# Side-chain replacements in a nanobody against a Planctomycetaceae protein

The target is a methylated-DNA-[protein]-cysteine S-methyltransferase DNA binding domain-containing protein from Planctomycetaceae.

Target sequence: MSSSRAQAVADVLYELKQAEKLGTLTGVARKAGFNPGVNGKTALNVLDNVRREWPHLQWWRVVKDDGTLCFSEQADLLTRQGISVADDGKSVLVDERVVMEFTAEALSTPKKPVPMN

Starting nanobody, numbered sequentially: QVQLVESGGGVVQPGRSLRLSCAASGSTFSDYQMGWYRQAPGKQRELVASINSNGSRTNYADSVKGRFTISRDNSKNTMYLQMNSLKPEDTAVYYCYAIPKDVKSLYDLSLFYYWGQGTQVTVSS

The predicted pose of the binder on its target:
């Protein structure tokens, strides 16, 4: 169900908040344990559910893989937290270092879930 | 290459106002989105406000929203920060910046920033 994916994304949002970083749609989906879909569409739908269900969570930390915003209201939320957006208001202007890297963490964990007892 | 010079800083009592100016030279001002950062002693530099190249979009940090107003006059190559209801926590060096309006890269953004030298704002009772 989308609620388990939504809860997993909420957990990743907490990690992003603690690190004071942004995440990409594909990075967040992979960390949350599901396939982001073509051009991140599945991840976007799950993120949209999180945004609607838990609007107080920092869902605005998640951007598309090329840095474009997922939702129009993100621009204000990002800049209120000191994160720059492009001139047209449709993408973030940040160094890559501000974006969370999940690849090293993913390589250090099992590639497939270990069967639960 | 654009060169930026801030002015208007000073020492003021809490609750008072200051207006900072950032004058640009060396390039077409309307080709840049702009804004203000500040850095207090012992703290990281933080974004205060930003304004896009034609002035249609402005954004503010939560700590200043409702008190500060950013604006620009492209005919005078000048950007402004009106700072009202100043608080001791607004004490910092204020830097204006400019970035070419067509920049959208997630890499090497530091290479696209142009910075002023900074102007000191001190709010003390």

All structures and binding outcomes here are predictions from modelled interfaces, not measurements.

## 1. Q33Y/V103I/D108R

Binder Gln33 in CDR1 rests against target Asp87. In CDR3, Val103 only grazes target Ala86 and Leu93, as Asp108 does target Asp95. The substitutions are predicted to reduce affinity, and the starting design is kept. The mutant has no reliable binding pose, so contacts cannot explain the loss.

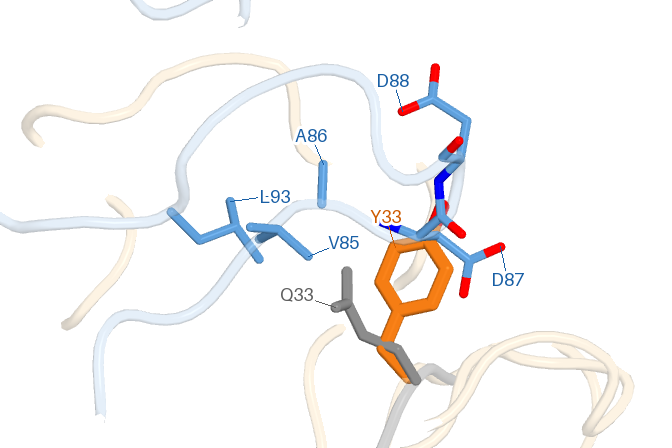
Q33Y overlaid on the earlier pose near target Ala86 and Asp87, with the old side chain gray, the new one orange and target residues blue. Throughout, dashed lines are the polar contacts of just the one model drawn; the text follows the consensus of the predictions, so the two can differ.

## 2. R57K/S105N/L109F

Binder Arg57 in CDR2 hydrogen-bonds to the target's Asp88 backbone and touches its Gly89. In CDR3, Ser105 brushes target Leu93 and Val94, while Leu109 packs against both and bonds through its backbone to target Asp95. With these replacements, we expect looser binding, and the starting design stays. No dependable pose emerges to show which change is responsible.

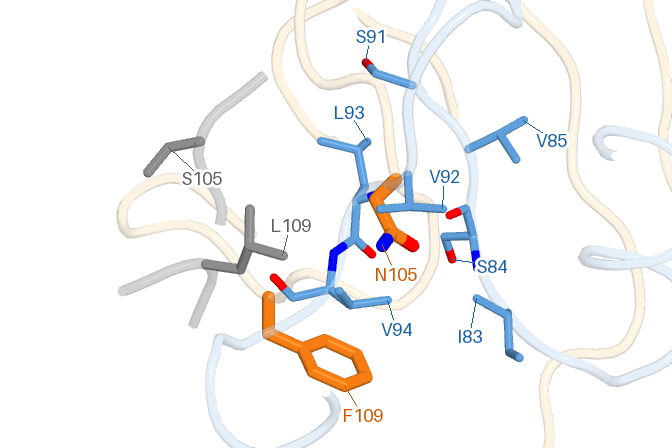
L109F and S105N overlaid on the earlier pose, beside target Leu93 and Val94.

## 3. L106I/D108H/L109A

In the binder's CDR3, Leu106 lies against target Gly67, Asp108 skims target Asp95, and Leu109 contacts target residues Leu93 to Asp95. The replacements appear to leave predicted affinity higher, and this mutant becomes the best design so far.

Ile106 reaches target Asp66 as well as Gly67. Ala109 keeps the leucine's contacts, and both it and His108 form backbone-to-backbone hydrogen bonds with target Val94. Binder Ser110 and Tyr113 gain bonds to target Asp95 and Ser84, respectively. Closer backbone pairing may underlie the gain, although no single replacement can be credited.

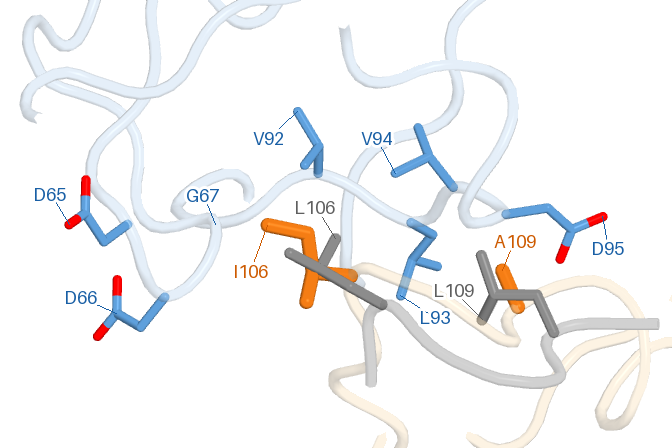
L106I and L109A with target Asp66, Gly67, Leu93 and Val94.

## 4. N59R/S105G/A109S

Binder Asn59 in CDR2 touches and hydrogen-bonds to target Thr79. Ser105 and Ala109 in CDR3 both pair with the backbone of target Val94, and Ala109 also contacts target Leu93 and Asp95. The substitutions enhance modelled affinity, and all three are carried forward.

Arg59 lies along target Thr79 and Val85, and the Gly105 backbone bonds to target Ser91, Val92 and Val94. Binder Lys104, Ile106 and Tyr107 gain packing with target Ser91, Glu96 and Leu93, respectively. Ser109 makes no lasting contact, and the salt bridge from binder Lys65 to target Asp76 is among the losses. Glycine's flexibility may let the loop follow the target backbone more closely, but its effect is not isolated.

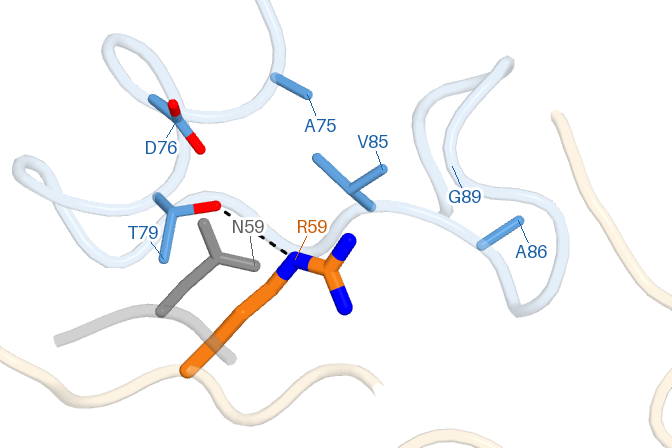
N59R with target Asp76, Thr79 and Val85.

## 5. V103Y/G105Y/H108Y

In CDR3, Val103 lightly touches target Ala86 and Leu93, Gly105 bonds to target Ser91, Val92 and Val94, and His108 now packs and hydrogen-bonds with target Glu96. With tyrosine at all three sites, we expect much looser binding, so the best design so far is unchanged. The mutant cannot be placed with confidence. One possibility is that a ring at position 105 crowds the paired backbones.

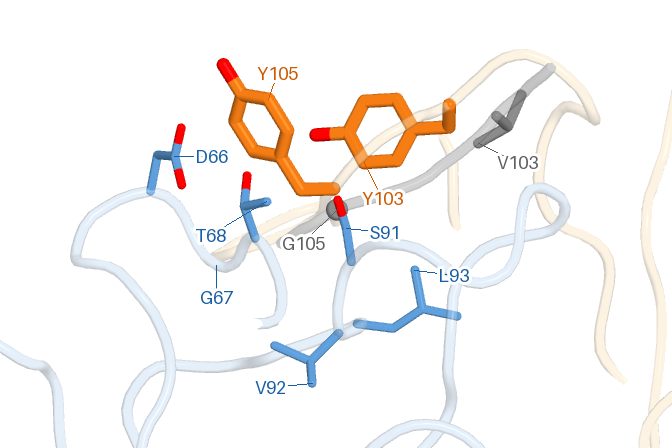
G105Y and V103Y with target Gly67, Ser91, Val92 and Leu93.

## 6. R59N/G105S/Y107F

Binder Arg59 contacts target Thr79 and Val85, and Gly105 bonds to target Ser91, Val92 and Val94. Tyr107 in CDR3 covers target Leu93 to Asp95 and pairs with the backbone of target Val94 and Glu96. The replacements leave computed affinity far lower and are not kept.

The pose shifts. Asn59 touches only target Thr79, and Ser105 exchanges its bonds to target Val92 and Val94 for contacts with Asp66 and Gly67. Phe107 moves toward that same target loop, losing Leu93 and the backbone bond to Val94. Disrupted backbone pairing probably outweighs the return of the salt bridge between binder Lys65 and target Asp76.

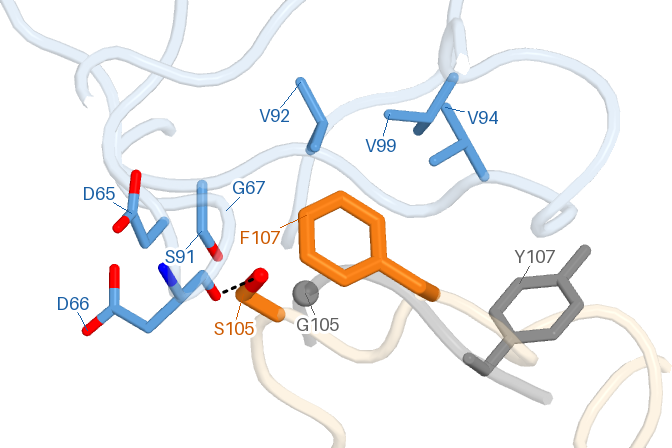
Y107F and G105S with target Asp65, Asp66, Gly67 and Val94.

## 7. K104Y

Binder Lys104 in CDR3 forms a salt bridge with target Asp88 and leans on target Ser91. The K104Y substitution sharply reduces predicted affinity, and lysine is retained. Although no trustworthy pose is obtained, the loss belongs to this one replacement. A flexible, positive side chain likely suits this acidic target loop better than a bulky, neutral ring.

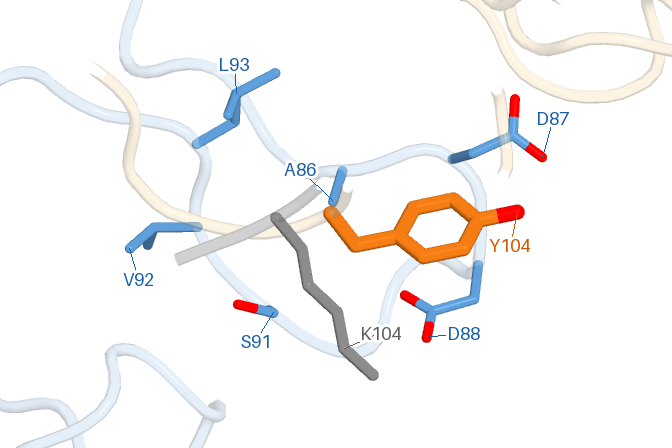
K104Y overlaid on the earlier pose, near target Asp88 and Ser91.

## 8. I106P/Y107S/H108L

In CDR3, Ile106 sits against target Gly67, Glu96 and Val99, Tyr107 runs along target Leu93 to Glu96, and His108 bonds to target Glu96. If we introduce these replacements, the prediction is much looser binding, and none is adopted. The mutant's pose is uncertain. Proline may distort the paired backbone, while serine offers little packing surface and the leucine side chain cannot hydrogen-bond.

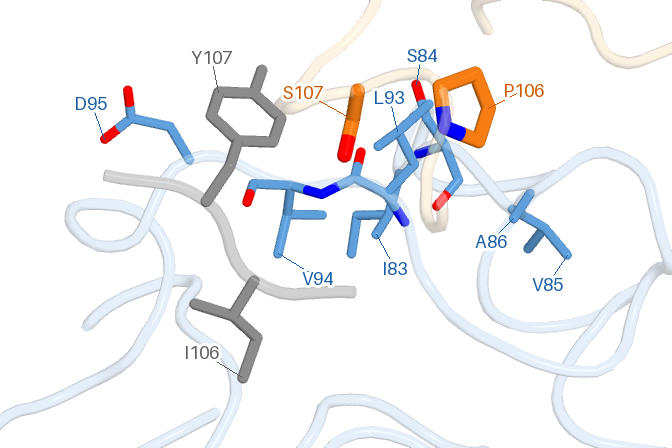
I106P and Y107S overlaid on the earlier pose, with target Leu93, Val94 and Asp95.

## 9. N52L/I106P/Y107V

Binder Asn52 in CDR2 touches target Asp87. Ile106 contacts target Gly67, Glu96 and Val99, and Tyr107 spans target Leu93 to Glu96. Modelled affinity ends up far lower, and the mutant is set aside. It has no reliable pose. Proline at 106, shared with the previous mutant, is a plausible cause, but both also lose the Tyr107 ring.

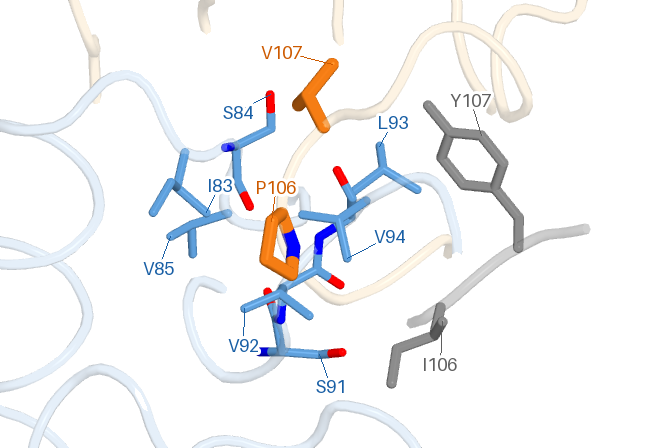
I106P and Y107V overlaid on the earlier pose, with target Val92, Leu93 and Val94.

## 10. S53G/I99V/K101R

Binder Ser53 in CDR2 hydrogen-bonds to target Asp87 through both backbone and side chain. In CDR3, Lys101 rests on the same aspartate, and Ile99 grazes target Leu93. The substitutions greatly reduce predicted affinity and are dropped. No convincing complex is modelled. Removing the serine hydroxyl may weaken the hold on Asp87, though the two conservative replacements could also contribute.

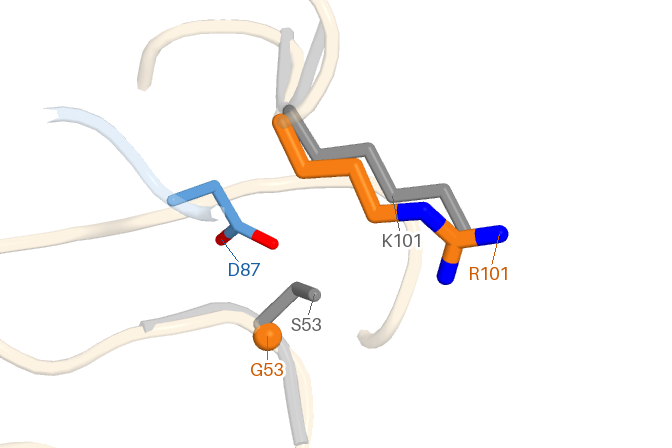
S53G and K101R overlaid on the earlier pose, around target Asp87.

## 11. R59Q/I99N/K101F

Binder Arg59 lies on target Thr79 and Val85, Ile99 just reaches target Leu93, and Lys101 meets target Asp87. With these replacements, we expect far weaker binding, and the best design so far stands. The pose is unresolved, but removing two positive charges may be costly against such an acidic surface.

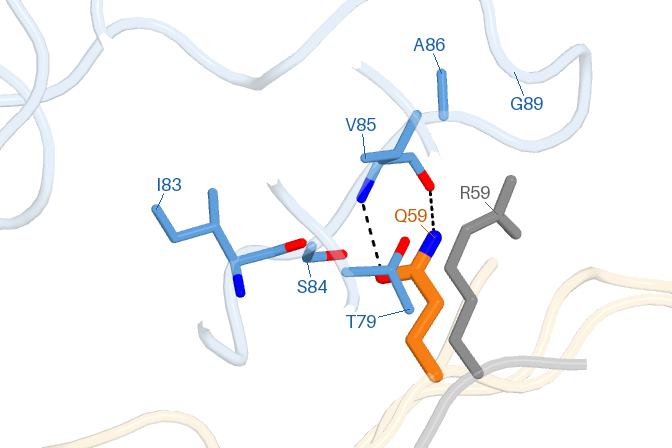
R59Q with target Thr79 and Val85.

## 12. Q33M

Binder Gln33 in CDR1 packs against target Asp87 and hydrogen-bonds to its backbone. Q33M appears to leave predicted affinity much higher, and the mutant becomes the best design so far.

Met33 contacts target Ala86 as well as Asp87. The glutamine's hydrogen bond disappears, as does one from binder Arg57 to the same backbone. A flexible, nonpolar chain probably fits against the alanine well enough to outweigh those bonds. Tyrosine here belonged to a mutant with weaker predicted binding, so shape may matter too, although that mutant carried other replacements.

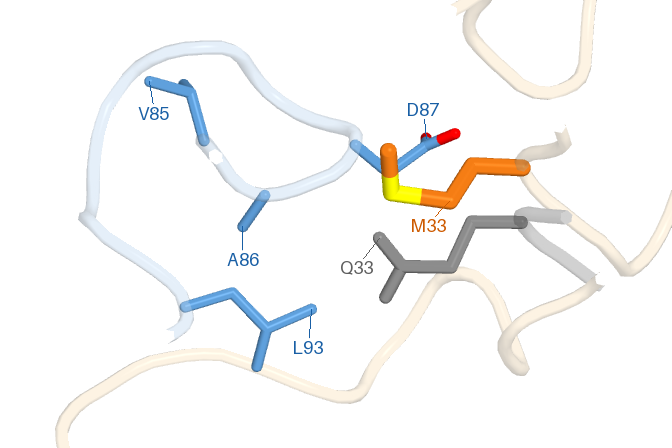
Q33M with target Val85, Ala86, Asp87 and Leu93.

## 13. I106L

Binder Ile106 in CDR3 nestles against target Gly67, Glu96 and Val99. The I106L substitution strongly reduces computed affinity, and isoleucine stays.

Leu106 touches target Asp66, Gly67, Val92 and Val99 and gains a backbone bond with target Glu96. However, neighbouring binder Tyr107 loses its packing against target Leu93, Val94 and Asp95. Isoleucine, which branches closer to the backbone, may hold the loop in a shape that seats the tyrosine.

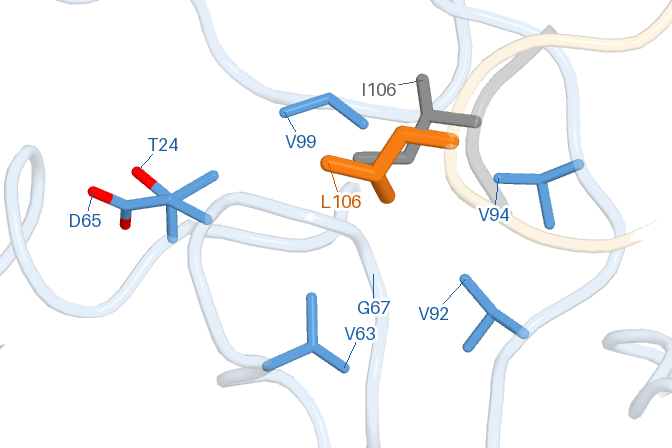
I106L with target Gly67, Val92, Val94 and Val99.

## 14. S53F/K104L/Y113D

Binder Ser53 bonds to target Asp87, Lys104 pairs with target Asp88, and Tyr113 in CDR3 skims target Ser84 and Leu93. If we introduce these replacements, modelled binding is far looser, and they are discarded. No pose is well supported. The likely costs are a lost hydroxyl bond, a lost salt bridge and added negative charge near an acidic surface.

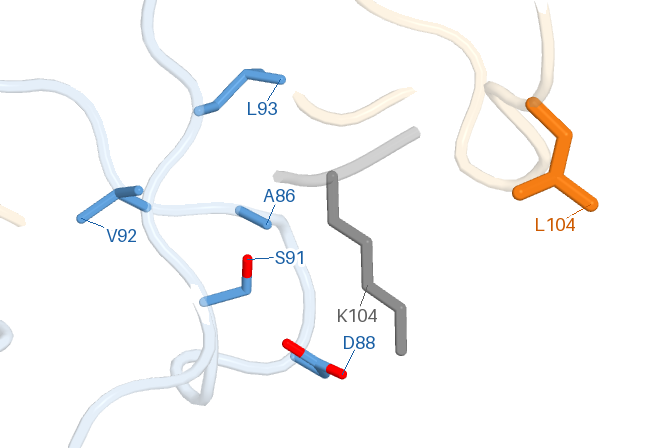
K104L overlaid on the earlier pose, near target Asp88 and Ser91.

## 15. R57S

In the best design so far, Arg57 in CDR2 has no persistent contact with the target. R57S seems to leave predicted affinity about where it was, and arginine is kept. Serine makes no stable contact either, which suggests that this position contributes little in the current pose.

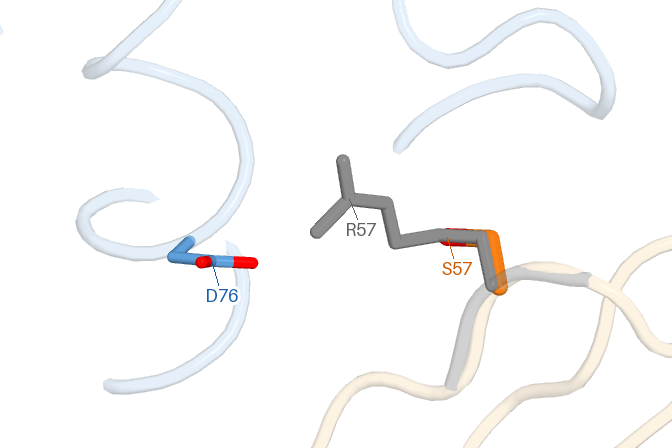
R57S with target Asp76.

## 16. S53T/K104G/G105Q

Binder Ser53 bonds to target Asp87, Lys104 forms its salt bridge with target Asp88, and Gly105 bonds to target Ser91, Val92 and Val94. The substitutions greatly reduce predicted affinity and are not carried forward. Without a credible pose the cause is uncertain, but the result agrees with the other mutants that remove Lys104 or enlarge Gly105.

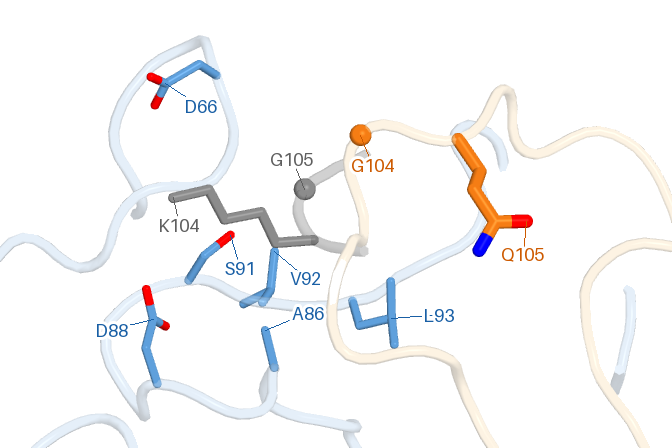
G105Q and K104G overlaid on the earlier pose, with target Asp88, Ser91 and Val92.

## Final design and target preferences

The best design overall is mutant 12: QVQLVESGGGVVQPGRSLRLSCAASGSTFSDYMMGWYRQAPGKQRELVASINSNGSRTRYADSVKGRFTISRDNSKNTMYLQMNSLKPEDTAVYYCYAIPKDVKGIYHSSLFYYWGQGTQVTVSS

It differs from the start by Q33M/N59R/S105G/L106I/D108H/L109S. Its predicted binding is far stronger, and its interface is modelled with confidence.

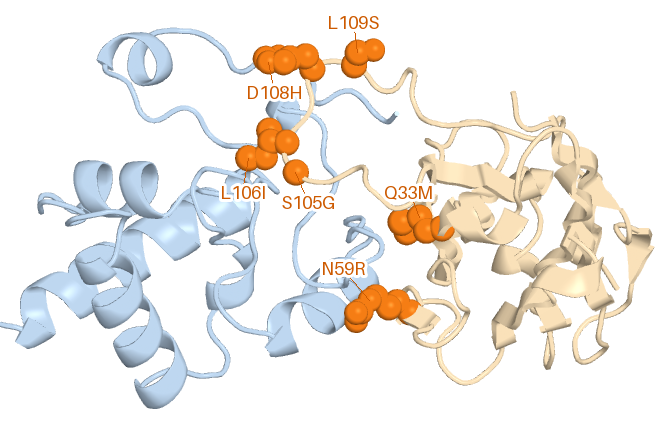
The final complex, with the target pale blue, the binder pale orange and side chains that differ from the start as orange spheres.

The predictions favor a CDR3 that hydrogen-bonds through its backbone along target Ser91 to Glu96. The preferred binder residues are a minimal Gly105, a beta-branched Ile106, an aromatic Tyr107 over target Leu93 to Asp95, and a polar His108 at target Glu96. Of these, only Ile106 is tested alone.

Around target Ala86 to Asp88, they favor a flexible, nonpolar Met33 and a positive Lys104, both supported by single replacements. Binder Ser53 supplies a small hydroxyl for target Asp87, with Asn52 and Lys101 packed alongside. On the target helix, the long, positive binder Arg59 lies against Ala75 and Thr79 and forms a salt bridge with Asp76 in the final model, while framework Asp62 engages target Arg80 and Gln81. Binder position 57 appears tolerant.

The predictions argue against removing Lys104 or exchanging Ile106, even for leucine. Less directly, from combined replacements, they also disfavor enlarging Gly105, replacing Ser53 or Tyr107, and stripping positive charge from positions that face the target's aspartates.